The surface covered by the binder ran from the target's N-terminus along its first helix, across a short loop and onto the next helix, with hydrophobic side chains bordered by charged and polar ones. The target was a putative TIR-NBS-LRR resistance protein from Trifolium pratense, possibly a single domain of it, and the binder was a 70-residue miniprotein that met it with two helices. All structures and outcomes described here were predicted by computation, and none was measured.

Target sequence: MNRNESELVEQIAMDILQKLDSITSGGLERRINTYKQIAQQKLEKSLRTGNLVDMEELITTLYQLAELKLEKAKSTDDSTVWGDVLATYERIMQLKQDKWMRTFNTKDLEDLKATRNHVLYIQREQSNRKMGFRGI

Starting binder: MSDEDESSGSFSERVVRELQQIRDEVDELLDYEDAADDDDDGDEALERFLEGRADAAERLLEIYRAYAAA

Co-folded model of the target and the binder:
């Protein structure tokens, strides 16, 4: 099994689904479910191998998944979906903290901080929507 | 004639080619979307066809992931 070929298959398939996201019925949900399956498989591989490359691939996939869940949360204003977004980002932050603890380089620390700031921004966005939702 | 369909590289290349063909077809059809407008029958037929393309891509990915996990 070639890592490069596996990555290419995923990339092309997700590119197709992204192009069709706004046109097909349930396109966003389809992409979310697909990334969830990919993330689960990468989690299992990361746990099996323990190497940094597999951890990084999991982080990248989870970030893509979190962004799609955020898109869903914004379109539905469903508090359960908002909670799921934050839970996914919390998982990403835990992995990035683990990565930094293994590498101790400044770039990984800055990456973790940037993710934390992004989560704070998302939490403010959620709070503003609840305020506007009630104040309209 | 002696191609090995059982080889993982051959299977992976075939999946990539199939996905590339689907992506090319989708790109061509999306270019036509700008010319098509308010014809509801045309829009529904196009949407159904593109849903089939999304299904095909998703299924190919599922098959490949099952193969890769083995």
């Amino acid at each position: 099994m070639n890592r490069n070929e596996s990555e290419l298959v995923e990339q092309i398939a997700m590119d197709i689904l992204q192009k069709l996201d706004s046109i097909t019925s349930g396109g966003l949900e389809r992409r979310i479910n697909t990334y969830k399956q990919i993330a689960q498989q990468k989690l299992e591989k990361s746990l099996r191998t323990g190497n940094l490359v597999d951890m990084e691939e999991l982080i990248t996939t989870l970030y893509q998944l979190a962004e799609l869940k955020l898109e869903k949360a914004k379109s539905t204003d469903d508090s359960t979906v908002w909670g799921d977004v934050l839970a996914t980002y919390e998982r990403i932050m835990q992995l990035k903290q683990d990565k930094w603890m293994r590498t101790f380089n400044t770039k990984d620390l800055e990456d973790l901080k940037a993710t934390r700031n992004h989560v704070l921004y998302i939490q403010r966005e959620q709070s503003n929507r609840k305020m506007g939702f009630r104040g309209i | 004639m002696s191609d090995e369909d059982e080889s993982s590289g051959s299977f992976s290349e075939r999946v990539v080619r199939e996905l590339q063909q689907i992506r090319d077809e989708v790109d061509e059809l999306l270019d036509y979307e700008d010319a098509a407008d308010d014809d509801d029958d045309g829009d529904e037929a196009l949407e159904r066809f593109l849903e089939g393309r999304a299904d095909a891509a998703e299924r190919l990915l599922e098959i490949y992931r099952a193969y890769a996990a083995a």

In the starting design, the binder's first helix laid Val15, Val16, Leu19, Ile22 and Val26 along the target's first helix, while its Arg23 and Asp27 formed salt bridges with target Asp15 and Lys19. The binder's second helix presented Glu51, Asp55 and Glu58 to target Arg30. Each trial introduced mutations into the incumbent, the best binder so far, and was compared with it.

The first trial, Gly9→Ser + Arg23→Ala + Glu51→Pro + Leu61→Val, was predicted to be severely damaging, and the variant could not be placed reliably on the target. Binder Arg23 and Glu51 had formed salt bridges with target Asp15 and Arg30, and binder Leu61 had rested against target Glu10, Ala13 and Ile38. Removing those charges, shortening the leucine or putting proline in a helix could each have contributed.

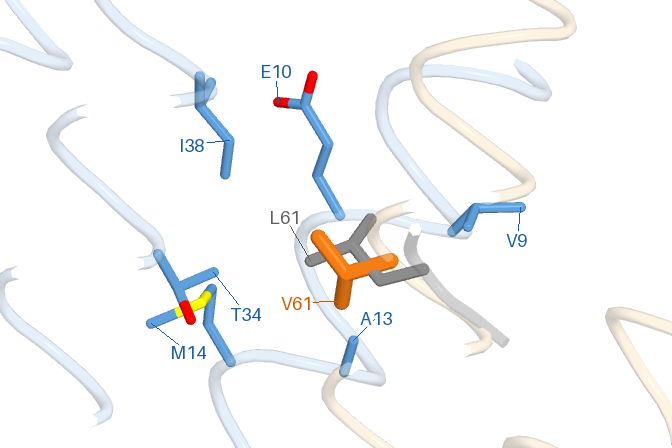
Leu61→Val, overlaid on the earlier design's pose near target Glu10, Ala13 and Ile38, with the old side chain gray, the new one orange and target residues blue. These views use one predicted model apiece and draw its polar contacts as dashes; the description keeps to bonds found in a majority of the models.

With Glu13→Arg + Val15→Leu + Leu50→Gly + Arg53→Leu, predicted affinity increased, and the variant became the incumbent. Binder Glu13 had lain close to target Glu5, so arginine plausibly relieved a repulsion, although it made little contact. Binder Gly50 only grazed target Leu20 and Ile23, where leucine had packed, and the new Leu15 and Leu53 touched the target lightly. Meanwhile binder Leu29 and Leu46 gained contact with target Ile23, and binder Ser12 lost its hydrogen bond to target Glu5. No single mutation could be credited.

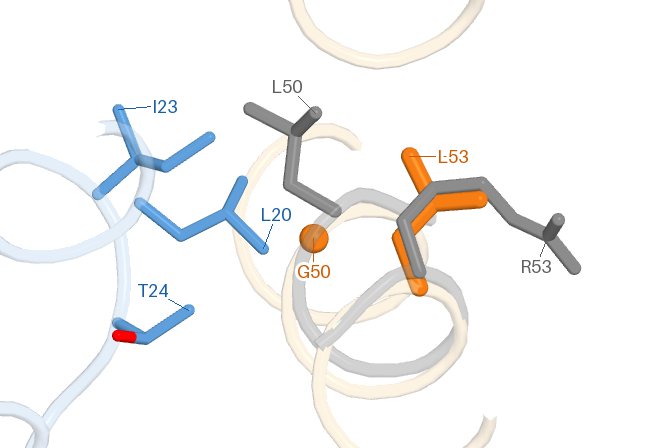
Leu50→Gly and Arg53→Leu beside target Leu20, Ile23 and Thr24.

Ser12→Thr, tried alone, was predicted to weaken binding. Both side chains lay against target Glu5, but binder Tyr64 lost contact with target Met1. The added methyl group may have been awkward beside the target's N-terminus, though the contacts offered no firm explanation.

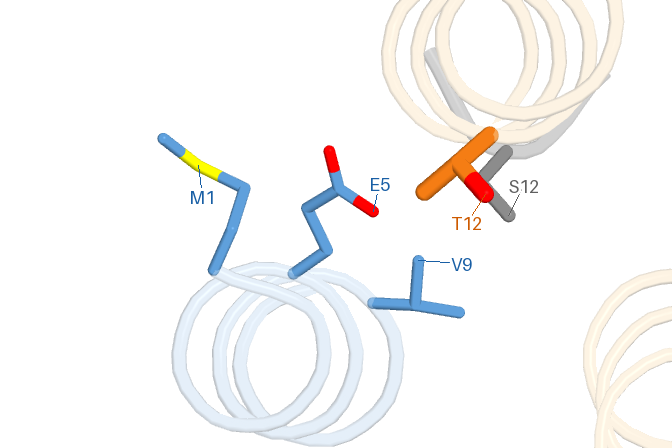
Ser12→Thr with target Met1, Glu5 and Val9.

The variant carrying Val26→Trp + Gly50→Leu was predicted to bind far worse and had no dependable docked arrangement. Binder Val26 had fitted against target Lys19 and Leu20, and Gly50 lay near that same leucine. Enlarging both may have overfilled the region. Because the starting design had accommodated Leu50, tryptophan was the likelier culprit.

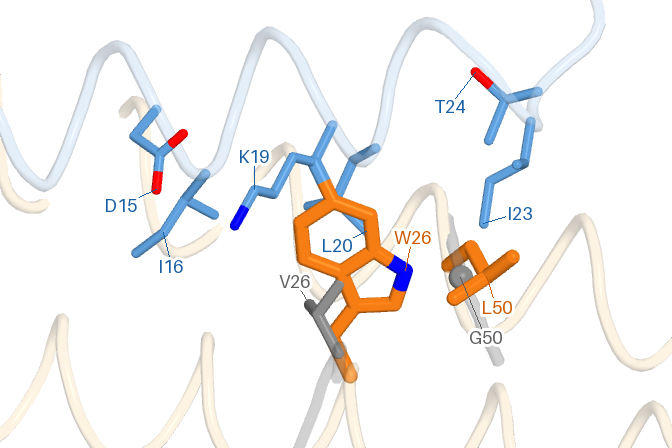
Val26→Trp and Gly50→Leu around target Lys19, Leu20, Ile23 and Thr24.

Arg65→Met was predicted to be advantageous and was carried forward. The arginine, near the end of the binder's second helix, had hydrogen-bonded to target Gln37, with a further backbone hydrogen bond to target Gln41. Methionine gave these up and packed against both glutamines and target Ile38. As the only mutation, it suggested that this patch rewarded nonpolar coverage more than exposed hydrogen bonds, which must compete with water.

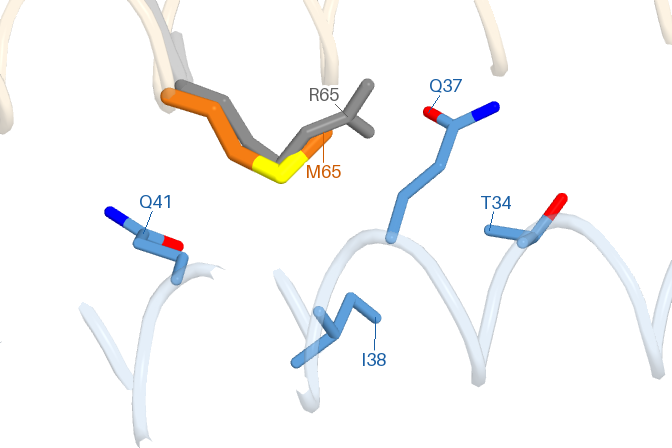
Arg65→Met facing target Gln37, Ile38 and Gln41.

Val16→Ile + Met65→Phe was predicted to strengthen binding, and both mutations entered the incumbent. Binder Val16 had contacted target Leu8, whereas isoleucine also reached target Glu5 and Val9. Phenylalanine covered the same residues as methionine, with a broader, more rigid surface. Elsewhere, binder Leu15 settled against target Val9 and binder Tyr64 gained a hydrogen bond to target Glu10, although binder Leu61 left target Ile38. Fuller packing was a plausible cause, but the two mutations were not separated.

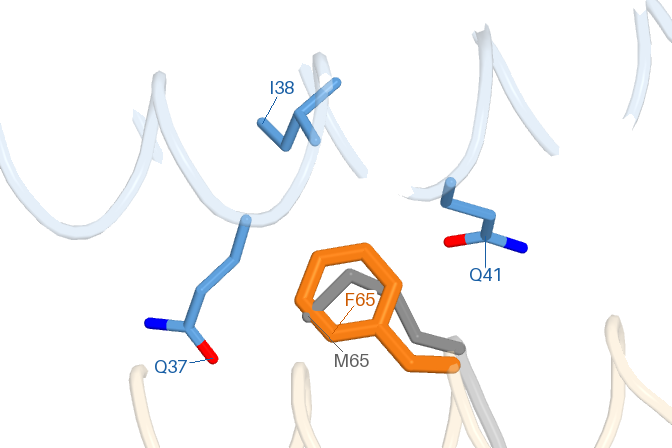
Met65→Phe against target Gln37, Ile38 and Gln41.

Predicted affinity fell sharply with Leu46→Ala + Ala54→Arg. Binder position 46 only brushed target Ile23 before and after. At binder position 54, alanine had sat against target Arg30, and arginine brought a second positive charge to that spot. It formed hydrogen bonds to target Thr24 and the Ser25 backbone, but binder Asp55 lost its salt bridge to Arg30 and binder Glu47 its hydrogen bonds to Ser25. Repulsion and crowding probably outweighed the new contacts.

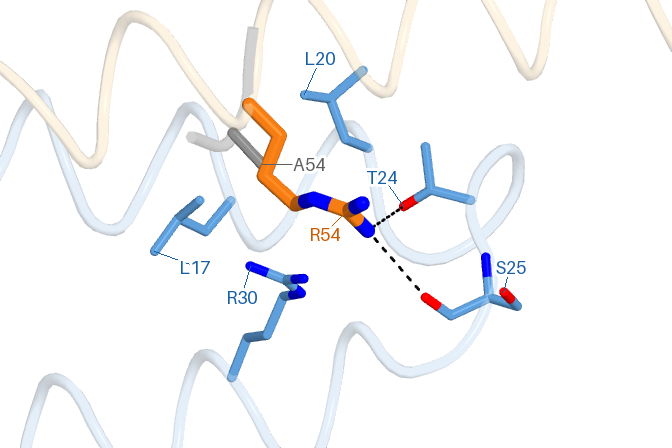
Ala54→Arg among target Leu17, Thr24, Ser25 and Arg30.

Leu29→Gln + Leu30→Gln + Glu58→Val + Tyr64→Val was inferior by the score. Both glutamines lost the packing that the leucines had made on target Ile23. Binder Val58 touched target Leu17 but could not keep the salt bridge to target Arg30, and binder Val64 no longer reached target Ser6 or Glu10. Added contacts from binder Leu61 apparently did not compensate for these scattered losses.

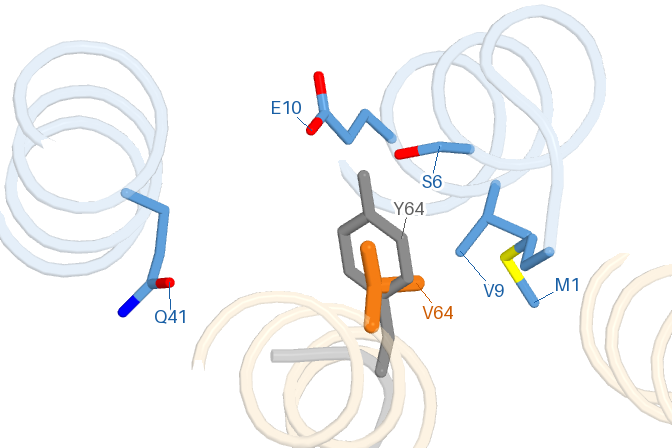
Tyr64→Val near target Met1, Ser6, Val9 and Glu10.

Leu15→Met + Ile16→Tyr + Leu19→His + Phe65→Lys was predicted to be highly damaging, leaving the binding mode unresolved. The first three replaced aliphatic binder residues clustered around target Val9, and the fourth put a charge where phenylalanine had covered target Ile38. Polar rings were probably ill suited to the hydrophobic cluster, but the individual effects remained unknown.

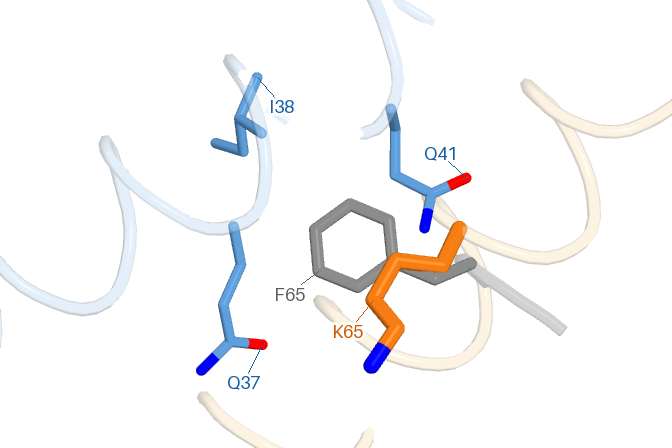
Phe65→Lys with target Gln37, Ile38 and Gln41.

For Arg23→Phe + Val26→Met + Glu51→Gln + Tyr67→His, the prediction was much weaker binding. Binder Phe23 still lay on the target's first helix but could not form arginine's salt bridge with target Asp15. Binder Met26 kept valine's partners, Gln51 only skimmed target Thr24, and His67 lost tyrosine's contact with target Met1. The missing ion pair was one plausible cause among several.

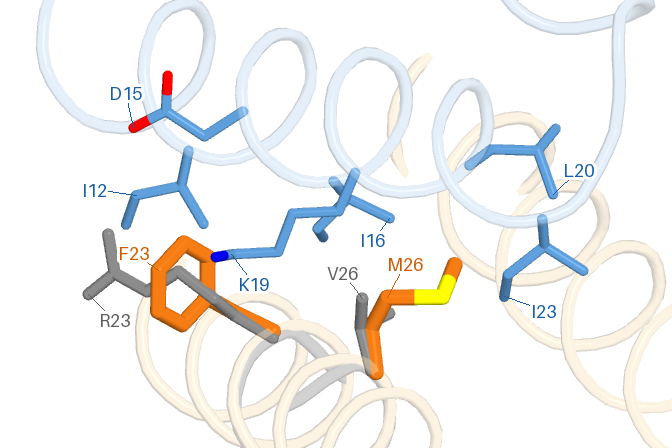
Arg23→Phe and Val26→Met along target Ile12, Asp15, Ile16, Lys19 and Leu20.

Glu51→Ala was predicted to be tolerated, with essentially no change, and the incumbent was retained. Binder Glu51 by then packed against target Thr24 without its original salt bridge to target Arg30. Alanine made only slight contact with either, implying that the glutamate contributed little in this background.

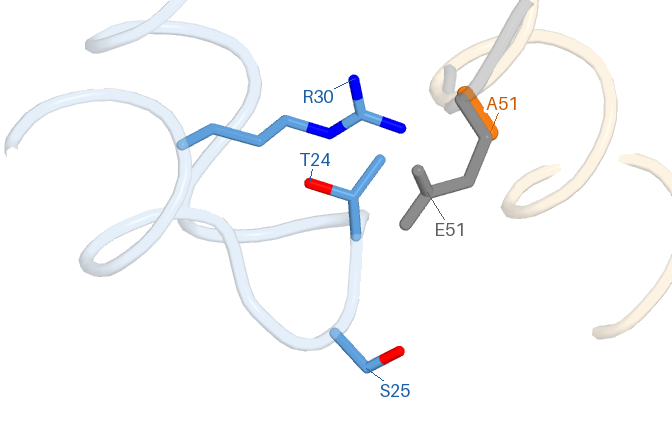
Glu51→Ala near target Thr24, Ser25 and Arg30.

Glu18→Gln + Glu62→Phe was predicted to bind worse. Neither binder glutamate had made a persistent contact, and Gln18 made none either. Binder Phe62 reached target Thr34, Gln37 and Ile38, but binder Phe65 lost contact with Gln37, and binder Tyr64 parted from target Glu10. The second aromatic ring may have competed for a patch that was already occupied.

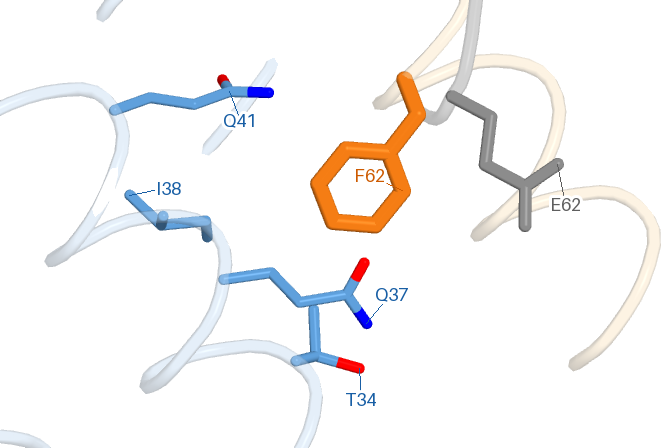
Glu62→Phe beside target Thr34, Gln37 and Ile38.

A large decrease in predicted affinity followed Val26→Tyr + Leu30→Asp. Binder Tyr26 kept valine's contacts with target Lys19 and Leu20 and extended to target Ile23, while binder Asp30 lost leucine's packing on Lys19 and Ile23. A carboxylate is a poor partner for isoleucine, and the ring may have been too large, so either could have been responsible.

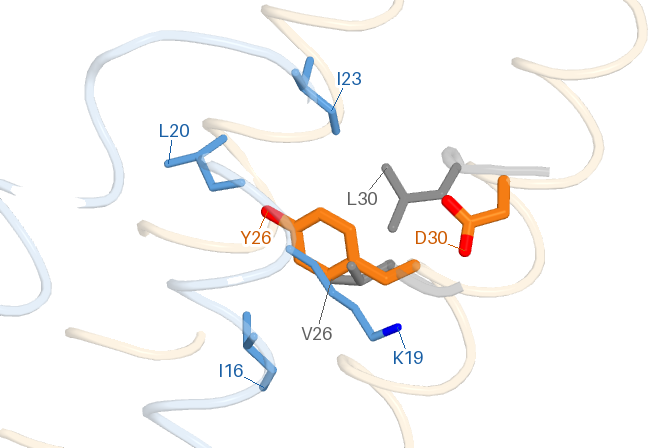
Val26→Tyr and Leu30→Asp with target Lys19, Leu20 and Ile23.

Gln20→Arg left predicted affinity about the same and was not adopted. The binder's glutamine had grazed target Ile12, and arginine grazed both Ile12 and target Leu8. This was consistent with a peripheral position, where a charge could remain solvated.

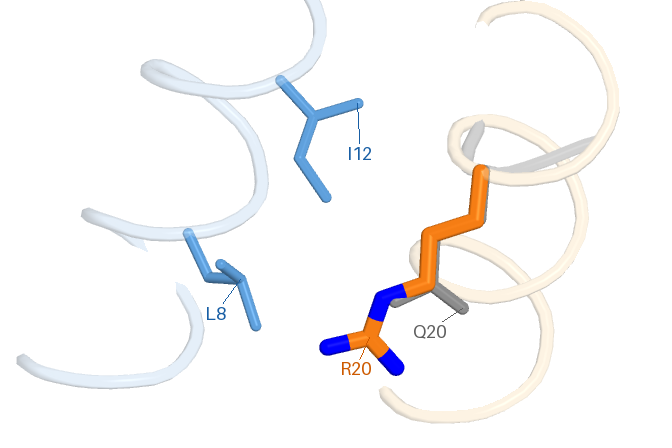
Gln20→Arg near target Leu8 and Ile12.

Leu15→Thr + Leu19→Tyr + Leu29→Ala + Glu58→Tyr was far inferior by the score, and no credible complex emerged. Binder Leu19 had packed among target Val9, Ile12 and Ala13, with binder Leu15 on Val9 and Leu29 on target Ile23. Binder Glu58 had paired with target Arg30. Disturbing the hydrophobic contacts and this salt bridge together probably left too little to fix the binder's position.

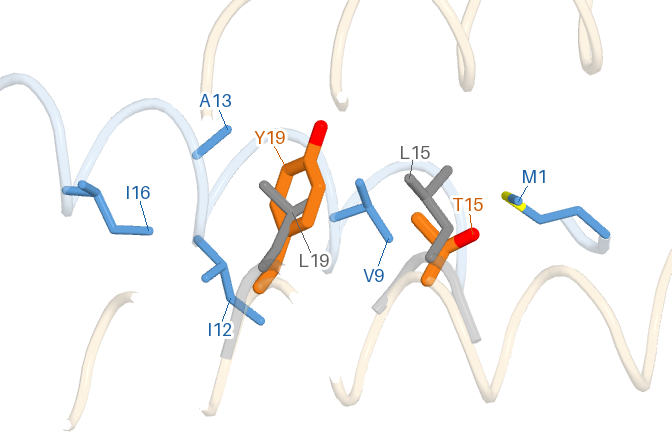
Leu19→Tyr and Leu15→Thr around target Val9, Ile12 and Ala13.

Ser12→Val + Glu58→Asp was predicted to weaken binding. Binder Val12 still touched target Met1 and Glu5 but lacked the hydrogen bond to Glu5 that serine made in this incumbent. Binder Asp58 kept the salt bridge to target Arg30 but lost the longer glutamate's packing against it. Together with the earlier threonine result, this hinted that position 12 disfavored β-branching, although the shorter acid may also have mattered.

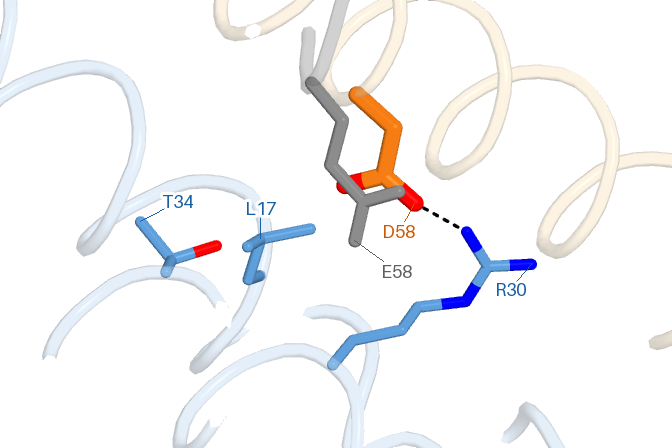
Glu58→Asp with target Leu17, Arg30 and Thr34.

Asp5→Glu was predicted to be neutral, and the incumbent stood. Neither acid, near the binder's N-terminus, engaged the target consistently, so a change that preserved the charge had little to disturb.

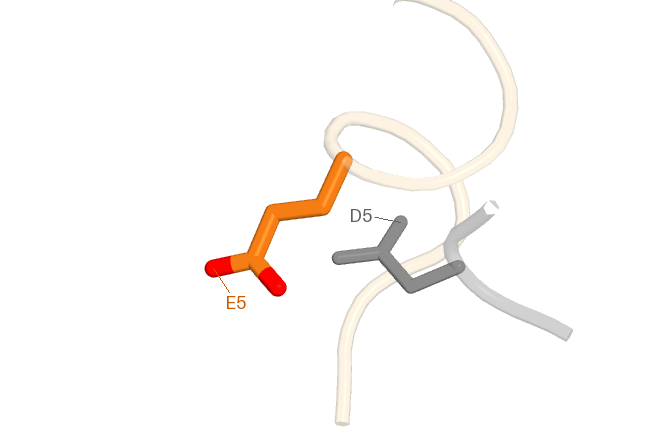
Asp5→Glu, with the old binder overlaid on the new pose and no target residue close enough to be drawn.

Gly50→His + Ala68→Ser was predicted to bind much worse. Histidine packed against target Ile23 and Thr24, which glycine had merely skirted, but binder Leu29 lost its contact with Ile23. Binder position 68 exchanged a faint contact with target Gln41 for one with target Met1, and binder Tyr64 lost its hydrogen bond to target Glu10. Bulk beside the target's loop may have shifted the binder, although histidine was not tested alone.

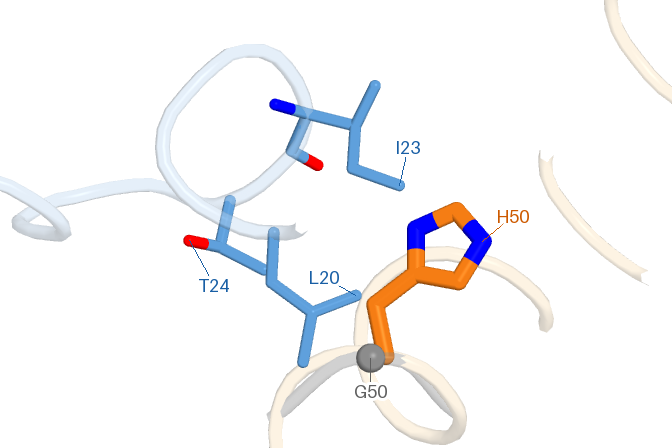
Gly50→His beside target Leu20, Ile23 and Thr24.

The best design overall was therefore the incumbent established in the sixth trial, which differed from the start by Glu13→Arg + Val15→Leu + Val16→Ile + Leu50→Gly + Arg53→Leu + Arg65→Phe. It was predicted to bind far better than the starting design, and its interface was modelled with confidence.

Final binder: MSDEDESSGSFSRRLIRELQQIRDEVDELLDYEDAADDDDDGDEALERFGEGLADAAERLLEIYFAYAAA

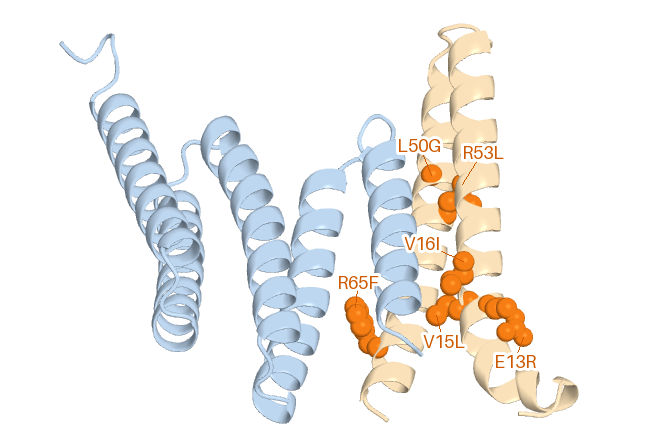
The final complex, with the target pale blue, the binder pale orange and the side chains that differ from the start shown as orange spheres.

The predictions favored an aliphatic stripe along the target's first helix: binder Leu15, Ile16 and Leu19 around target Val9, Ile22 and a compact Val26 farther along, and Leu29 and Leu30 on target Ile23. Complementary charges flanked it, with binder Arg23 opposite target Asp15, Asp27 opposite target Lys19, and Asp55 and Glu58 opposite target Arg30. Near the target's N-terminus, they favored a small Ser12 and a Tyr64 able to reach target Glu10. The clearest single gain came from a nonpolar residue at binder position 65, over target Gln37, Ile38 and Gln41. Binder positions 5, 20 and 51 each tolerated a substitution.

The features to avoid, inferred mostly from combined mutations, were bulk at binder positions 26 and 50, β-branching at 12, polar residues in the stripe, a second aromatic ring at 62, and a positive charge at 54 beside target Arg30.